Student: The target is NADPH:quinone reductase from Actinomycetes: MVKAFGYRSNGGPDVQEFLDLDMPTPMPGELLVEVRSAGVNPVDWKIRSGMMGPASESDLPAVLGSEVSGVVRGVGKDVDGFSENDEVFGSVAPGSGGYAEYTLVTATAAARKPPQVSFNDAATLPVAAATAYDGVTQLNLKEGQTLLITGAGGGVGVAAAQIARDLGINVIGTASEEKRALVESLGATLIASGDGVADRIREIMPDGVDAILDLAGGDALQAVAGLVVDRTKLISAGDPGVGELGGHFIERDRTSRVLEIVAALVADGKLDPHVEDVRPLNEAADALAAVEIGHARGKVVIEVSS

The starting design is a 69-residue minibinder: DEFDEDDIEDEEEWIKLFKQALKDGDFAKARELFRIIKKAWRKNPKYTPVYFEAHNIIDDYLQYMGLYS

Folding the sequences together gives this model.
Amino acid sequence: MVKAFGYRSNGGPDVQEFLDLDMPTPMPGELLVEVRSAGVNPVDWKIRSGMMGPASESDLPAVLGSEVSGVVRGVGKDVDGFSENDEVFGSVAPGSGGYAEYTLVTATAAARKPPQVSFNDAATLPVAAATAYDGVTQLNLKEGQTLLITGAGGGVGVAAAQIARDLGINVIGTASEEKRALVESLGATLIASGDGVADRIREIMPDGVDAILDLAGGDALQAVAGLVVDRTKLISAGDPGVGELGGHFIERDRTSRVLEIVAALVADGKLDPHVEDVRPLNEAADALAAVEIGHARGKVVIEVSS
Amino acid sequence: DEFDEDDIEDEEEWIKLFKQALKDGDFAKARELFRIIKKAWRKNPKYTPVYFEAHNIIDDYLQYMGLYS
């Protein structure tokens, strides 16, 4: 039996329970992975809460979590490039979940983990770091240009600031004041979010910025959109309303290619995911609660086995 | 029955229907369509590319709805 953490109905934290499940069998295109670490993300509780509509009876019980790192223990048919005992990380396959001792991973959204990258760090890359990589690189900025990142203190923002800095791009980040030390540690200039943010940015950039990566959406996006001259350099990862501002919604490359790139950045010391909270599987409820109530510092990871 | 439905033989039409169901917020329809392609895929690996395209479509939808923060 495989220990997992999930739910049998949509709802709040009280629907969460430990599950004893059969060992999964990898189908074509899947990897069976013995999980070492699972990333914890806001999407986990949002789906549990029913934001994708109520789960059907055939989808339950559901296991939480969308990203893992671990060791391959089985390789589905038609999978190339992976072998049993490979250390890997990637996106959990549909109908599976990361908060478990074993899971299924989509082979085309998986990569081998570099030996220099910990399982805890690797488990955080498929959602946050890969989004950040796509967000920064599709702006096509040149060395010396200035990028404004809203929501700079979150998991995507922390990765985006470091990726931009590695490319020689100057970063201004907006976040709450409590994130100042974190954002400045990434080599970015922190401007406190909230009323007057555009004026505060113009005090240091009178002609505006070369691009905006919006990770906050809503009022934060609206407040800064006028700071970029060329609206084709305004991208949002969380607010499709950006199109009405002349910008673009993020395009994602969800393949192994981006995973390999961001893992190499971690291996080379150019990207630190800032894993600040590591909890055992037995404390999965507390791990997800830290993210759900907004008290997480850095990335949260469930360490299933070491 | 839906397990024998000919419209999964037209993978481009299945993708169109799946995207539209998500766009409409018709999650019951989206889940039904996903079960159909999953069952077809389990019987015939020729459906592997469209099955994993469906995974990408779901993740793109989650991003679009702001469910990834």

Where do they meet?

Tutor: Every complex here is modelled, so structures and outcomes alike are predictions rather than measurements. The binder's second helix meets target Met27, Pro28, Pro94 and the Met52–Pro54 loop. Its third helix runs past target Thr106 towards Phe249 and Arg254, and its tail lies against target Val43 and Lys46. This design is our first incumbent, the best so far, from which each mutant is made and against which it is judged.

Student: How would you characterise the impact of p.Asp59Thr/p.Gly66Gln on the bound state?

Tutor: Its predicted stability is about the same, so the incumbent stays. The pose differs, however. Binder residue 59 exchanges target Arg254 for Met52, while residue 66 loses its backbone hydrogen bond to target Lys46 and only grazes Ala216.

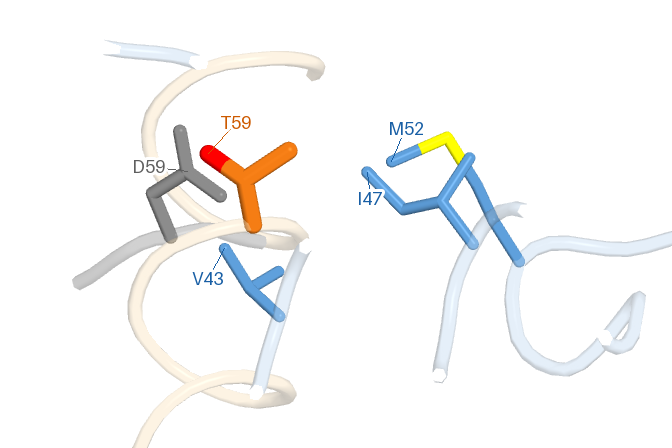
Here p.Asp59Thr appears with the old binder laid onto the new pose, the old side chain gray, the new orange, and target Val43, Ile47 and Met52 blue. Only one of the repeated predictions is pictured each time, with dashes for its possible hydrogen bonds; a bond that most other predictions lack is treated as absent in the text.

Student: Could you help me understand how p.Gln63Glu affects recognition of the target?

Tutor: Predicted recognition suffers. Glutamine hydrogen-bonds to the target's Ala237 backbone and rests against Phe249 and Ile250. Glutamate gains salt bridges to target Arg252 and Arg254 but loses Ala237 and Ile250. Perhaps those bridges cannot repay the loss of the amide's hydrogen-bond donor.

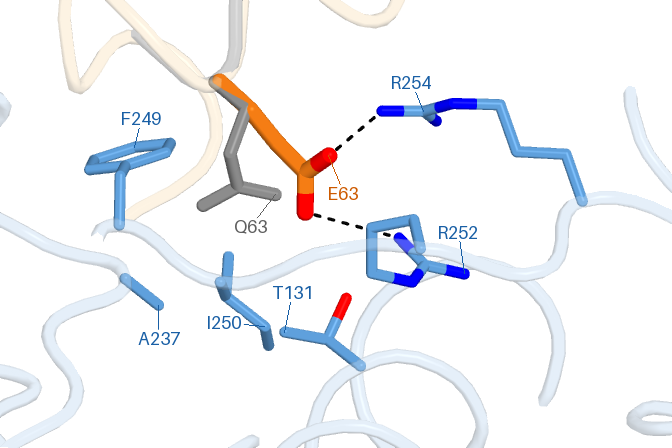
The mutation p.Gln63Glu is shown with target Ala237, Phe249, Arg252 and Arg254.

Student: Estimate whether p.Asp60Lys/p.Tyr61Glu improves, impairs or maintains binding.

Tutor: It likely impairs binding severely, with no reliable pose predicted. Binder Asp60 pairs with target Arg254, and Tyr61 lies against target Met52. Charge repulsion at the first site or lost aromatic packing at the second could be responsible.

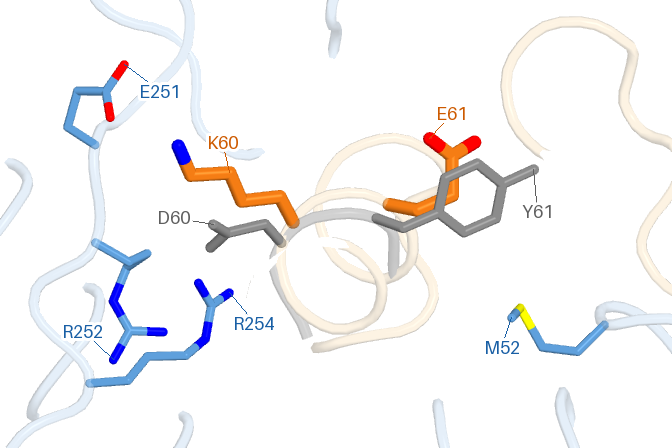
The pair p.Asp60Lys/p.Tyr61Glu is shown with target Met52, Glu251, Arg252 and Arg254.

Student: What does p.Leu22Ala do to the bound state?

Tutor: The modelled bound state is greatly destabilised, and its geometry is uncertain. Leucine only brushes target Met52, so the contacts explain little. It may support the binder's own fold from the first helix.

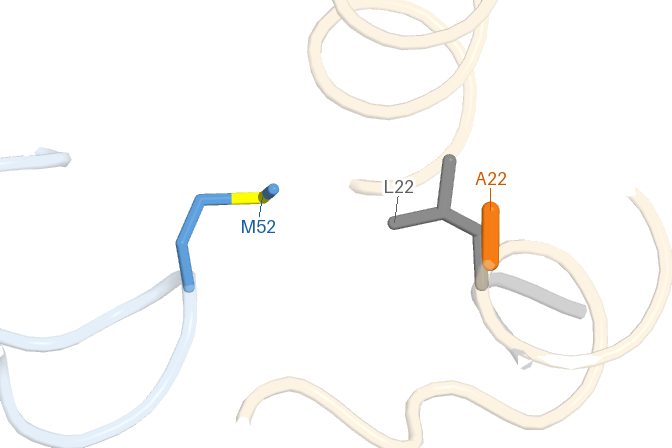
The p.Leu22Ala mutant is laid onto the earlier pose beside target Met52.

Student: How does recognition respond to p.Arg31Asp/p.Asp60Glu?

Tutor: It is predicted to suffer badly, leaving no dependable pose. Binder Arg31 hydrogen-bonds to the target backbone at Met52, Gly53 and Pro54 and pairs with the target's Asp59. Aspartate cannot donate those bonds and might be repelled, although lengthening binder residue 60 may also matter.

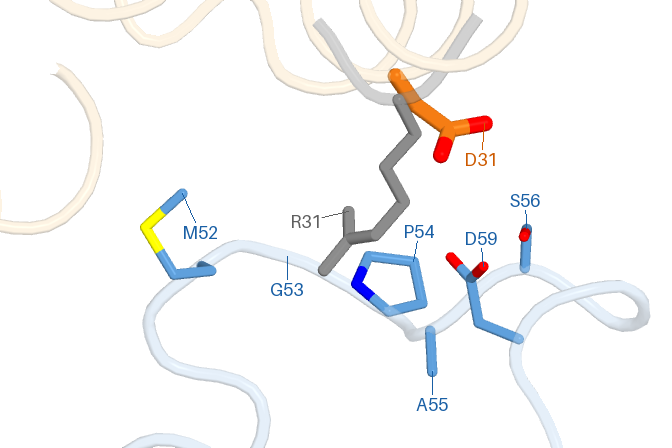
The mutation p.Arg31Asp is shown with target Met52, Gly53, Pro54 and Asp59.

Student: What is your estimate for p.Thr48Ile/p.Tyr68Leu?

Tutor: Expected binding is much weaker, and the binder cannot be placed confidently. Its Thr48 merely skims target Pro28 and Gly29, whereas its Tyr68 sits against target Val43 and Val127. Losing that ring is a plausible cause, but neither mutation is tested alone.

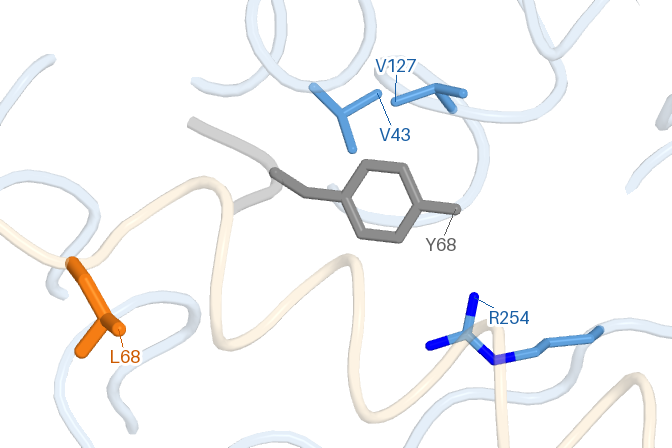
The mutation p.Tyr68Leu is laid onto the earlier pose with target Val43, Val127 and Arg254.

Student: How would you characterise the bound state with p.Phe27Tyr/p.Arg31Lys?

Tutor: Its computed stability is essentially unaltered, so neither is kept. Tyrosine covers target Met52 and Gly53 as phenylalanine does. Lysine loses the hydrogen bonds to those residues but retains the one to target Pro54 and the bridge to target Asp59, suggesting that another long cation can serve.

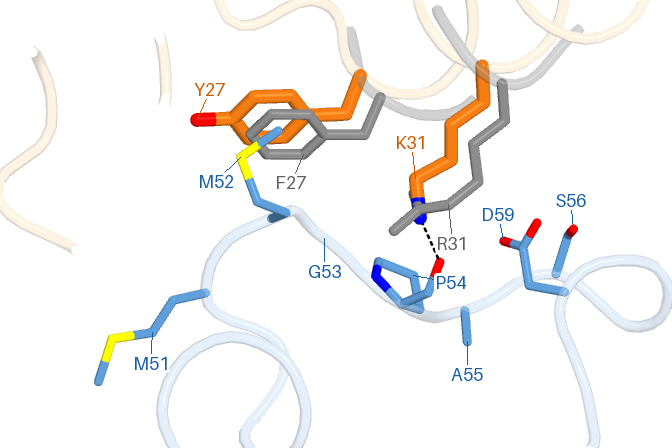
The pair p.Phe27Tyr/p.Arg31Lys is shown with target Met52, Gly53, Pro54 and Asp59.

Student: I wonder how p.Phe27Trp/p.Gln63Arg affects recognition.

Tutor: Predicted recognition falls sharply, with no trustworthy pose. Tryptophan may crowd target Met52 and Gly53, while arginine may disrupt the bond to target Ala237 and bring positive charge near Arg252 and Arg254.

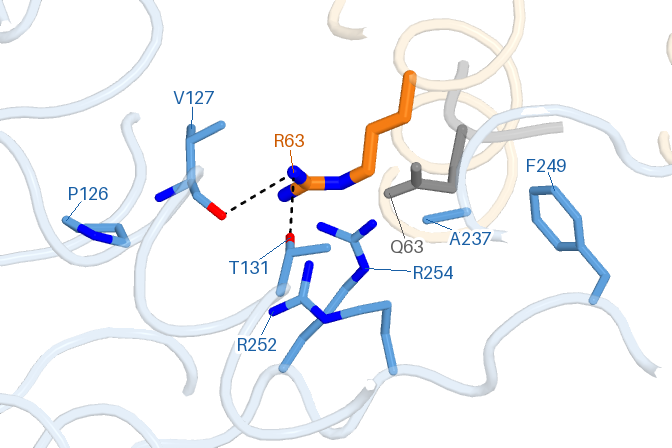
The mutation p.Gln63Arg is shown with target Ala237, Phe249, Arg252 and Arg254.

Student: Would p.Leu22Trp/p.Arg31Ile improve, impair or maintain binding?

Tutor: It is expected to impair binding greatly, and the pose is unresolved. Isoleucine cannot reproduce arginine's polar bonds to the target's Met52 loop and Asp59, and tryptophan may fit poorly in the binder's first helix.

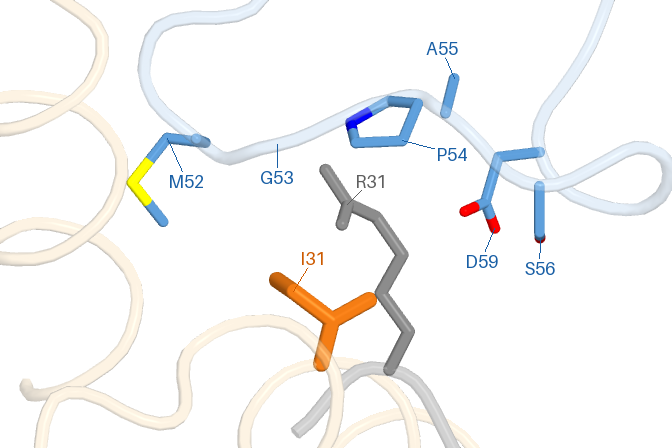
The mutation p.Arg31Ile is laid onto the earlier pose with target Met52, Pro54 and Asp59.

Student: What is the impact of p.Phe34Leu/p.Leu67Met on the bound state?

Tutor: The modelled bound state is stabilised, making this the incumbent. Binder residue 67 keeps its backbone bond to target Val43 and its packing with Lys46 and Met51, exchanging Met52 for Ile47. Binder residue 34 lets go of target Pro94, and binder His55 loses its hydrogen bond to target Thr106. Flexible methionine may fit this largely nonpolar patch better, but the gain belongs to the pair.

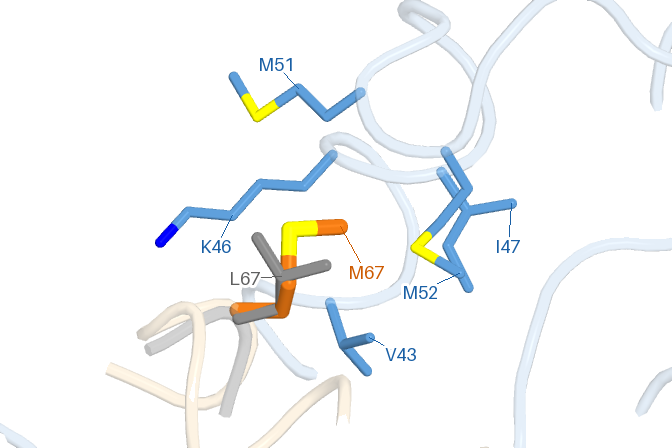
The mutation p.Leu67Met is shown with target Val43, Lys46, Ile47, Met51 and Met52.

Student: How well does p.Asp59Leu/p.Leu62Val recognise the target?

Tutor: Far less well, by prediction. The pose shifts: binder residue 59 leaves target Arg254 for Ile47 and Met52, and residue 62 adds target Val43, Lys46 and Met51 to its Met52 contact. Binder Arg31 loses its bonds to target Met52 and Gly53. The new packing apparently fails to compensate.

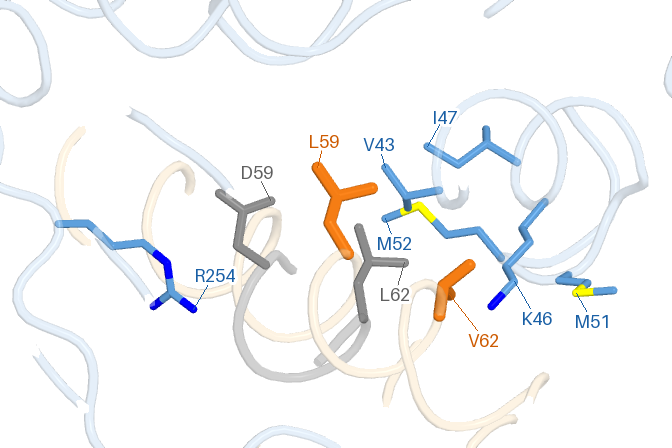
The pair p.Asp59Leu/p.Leu62Val is shown with target Val43, Ile47, Met52 and Arg254.

Student: Estimate the effect of p.Arg35Lys.

Tutor: It likely maintains predicted binding, and the incumbent stays. Arginine has no lasting target contact and lysine scarcely reaches target Ser58, as suits a conservative swap at the interface's edge.

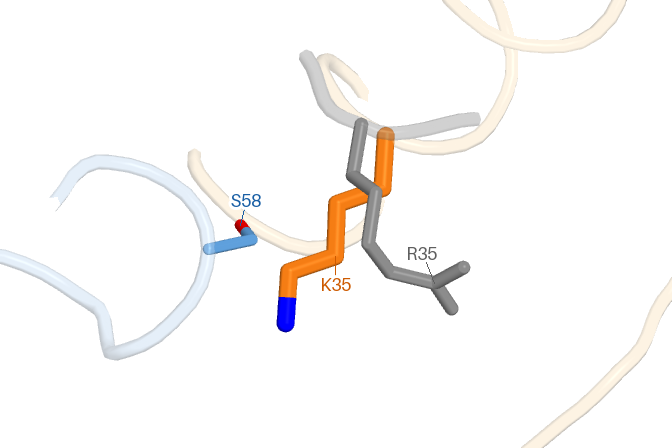
The mutation p.Arg35Lys is shown with target Ser58.

Student: How does the bound state fare with p.Leu62Tyr/p.Met67Ser?

Tutor: It is predicted to be strongly destabilised, with no convincing placement. Small, polar serine probably cannot replace methionine against target Lys46, Ile47 and Met51, and tyrosine may be too bulky where leucine meets target Met52.

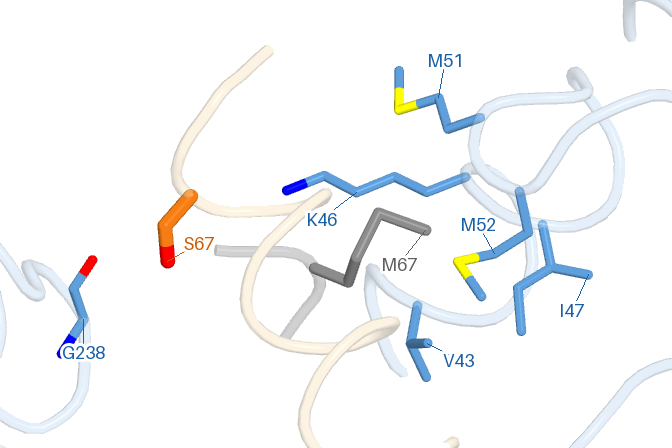
The mutation p.Met67Ser is laid onto the earlier pose with target Val43, Lys46, Ile47 and Met51.

Student: What happens to recognition with p.Phe27Met/p.Pro45Tyr?

Tutor: Computed recognition suffers greatly. Binder residue 27 keeps target Met52 but loses Gly53, while residue 45 keeps target Pro28 and adds Lys77. Backbone bonds to target Gly53 and Pro28, from binder Arg31 and Trp41 respectively, disappear, so the cost may lie in disturbing neighbours.

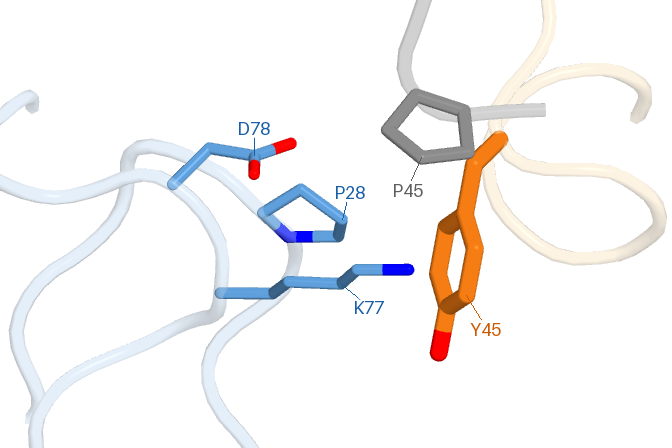
The mutation p.Pro45Tyr is shown with target Pro28, Lys77 and Asp78.

Student: Does p.Phe27Tyr/p.Ser69Leu improve, impair or maintain binding?

Tutor: It likely improves modelled binding, and both mutations join the incumbent. Tyrosine keeps target Met52, though not Gly53. Binder residue 69 trades a backbone bond to target Lys46 for light contact with Pro42, Lys46, Leu215 and Gly238. The earlier Tyr27 mutant brings no gain, which hints at leucine, but it also carries Lys31, so neither is isolated.

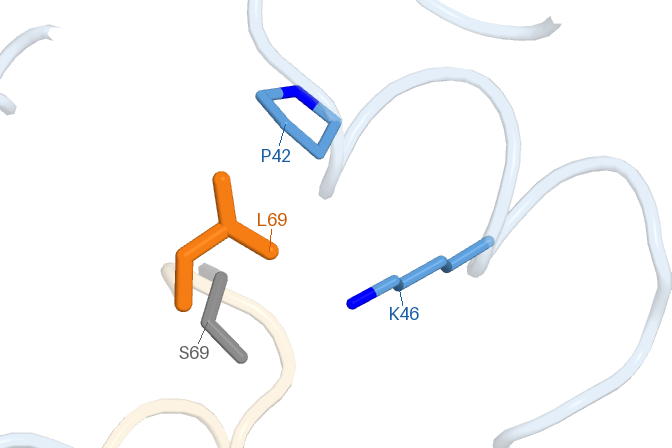
The mutation p.Ser69Leu is shown with target Pro42 and Lys46.

Student: How would you characterise the impact of p.Phe52Met/p.Asp59Glu?

Tutor: The computed bound state is heavily destabilised and adopts another pose. Binder residue 52 retains target Pro94 and Thr106 but loses Gly29, and residue 59 leaves target Arg254 for Val43 and Ile47. Ring shape or the acid's length may help position the third helix.

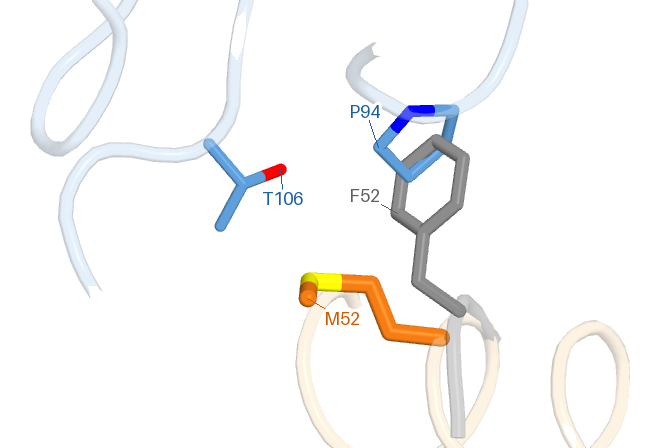
The mutation p.Phe52Met is shown with target Pro94 and Thr106, the old binder laid onto the new pose.

Student: Could you explain how p.Trp41Asn affects recognition?

Tutor: Predicted recognition improves, and this becomes the incumbent. Asparagine gives up target Met27 and Glu30 but still touches Pro28 and hydrogen-bonds to its backbone. Binder Lys38 now meets target Met27 and bonds to the Pro94 backbone, while binder Leu34 gains contact with Pro94 as Phe52 loses it. The smaller residue may let the second helix settle closer.

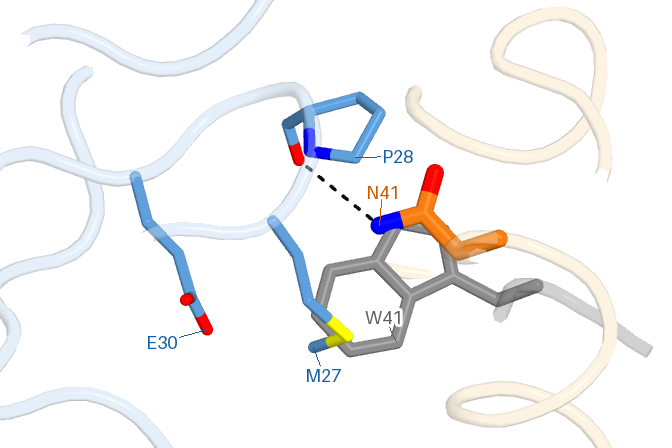
The mutation p.Trp41Asn is shown with target Met27, Pro28 and Glu30.

Student: Which design is best overall?

Tutor: The one carrying p.Phe27Tyr/p.Phe34Leu/p.Trp41Asn/p.Leu67Met/p.Ser69Leu has a confidently modelled interface and is predicted to bind far better than the start: DEFDEDDIEDEEEWIKLFKQALKDGDYAKARELLRIIKKANRKNPKYTPVYFEAHNIIDDYLQYMGMYL

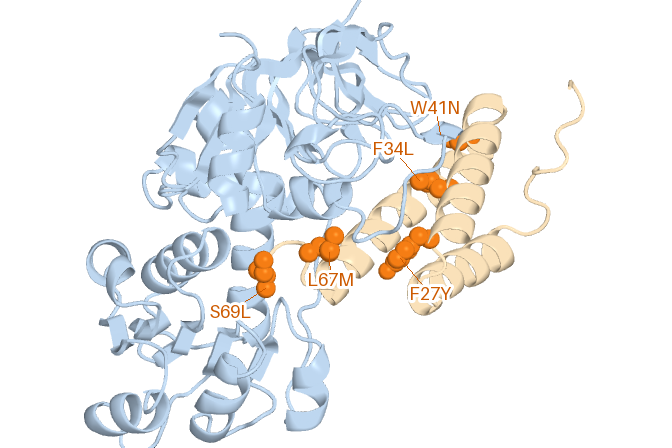
The final complex shows the target pale blue, the binder pale orange, and side chains differing from the start as orange spheres.

Student: What does this target want from a binder?

Tutor: Along the binder's second helix, the predictions favour phenylalanine or tyrosine at 27 against target Met52, a long cation at 31 for the adjoining backbone and target Asp59, and compact asparagine at 41 beside target Pro28.

In the third helix, they favour keeping Phe52 and His55 near target Thr106, aspartates at 59 and 60 beside target Arg254, Tyr61 and Leu62 against target Met52, and a neutral amide at 63 for target Ala237. The preferred tail is hydrophobic, with Met67 and Tyr68 around target Val43 and Leu69 reaching target Leu215.

They disfavour shrinking binder Leu22 to alanine or placing a charge at 63. Mutants that remove the cation at 31, reverse the charge at 60, or lose bulk at 67 or 68 also fare badly, though those warnings rest on paired mutations.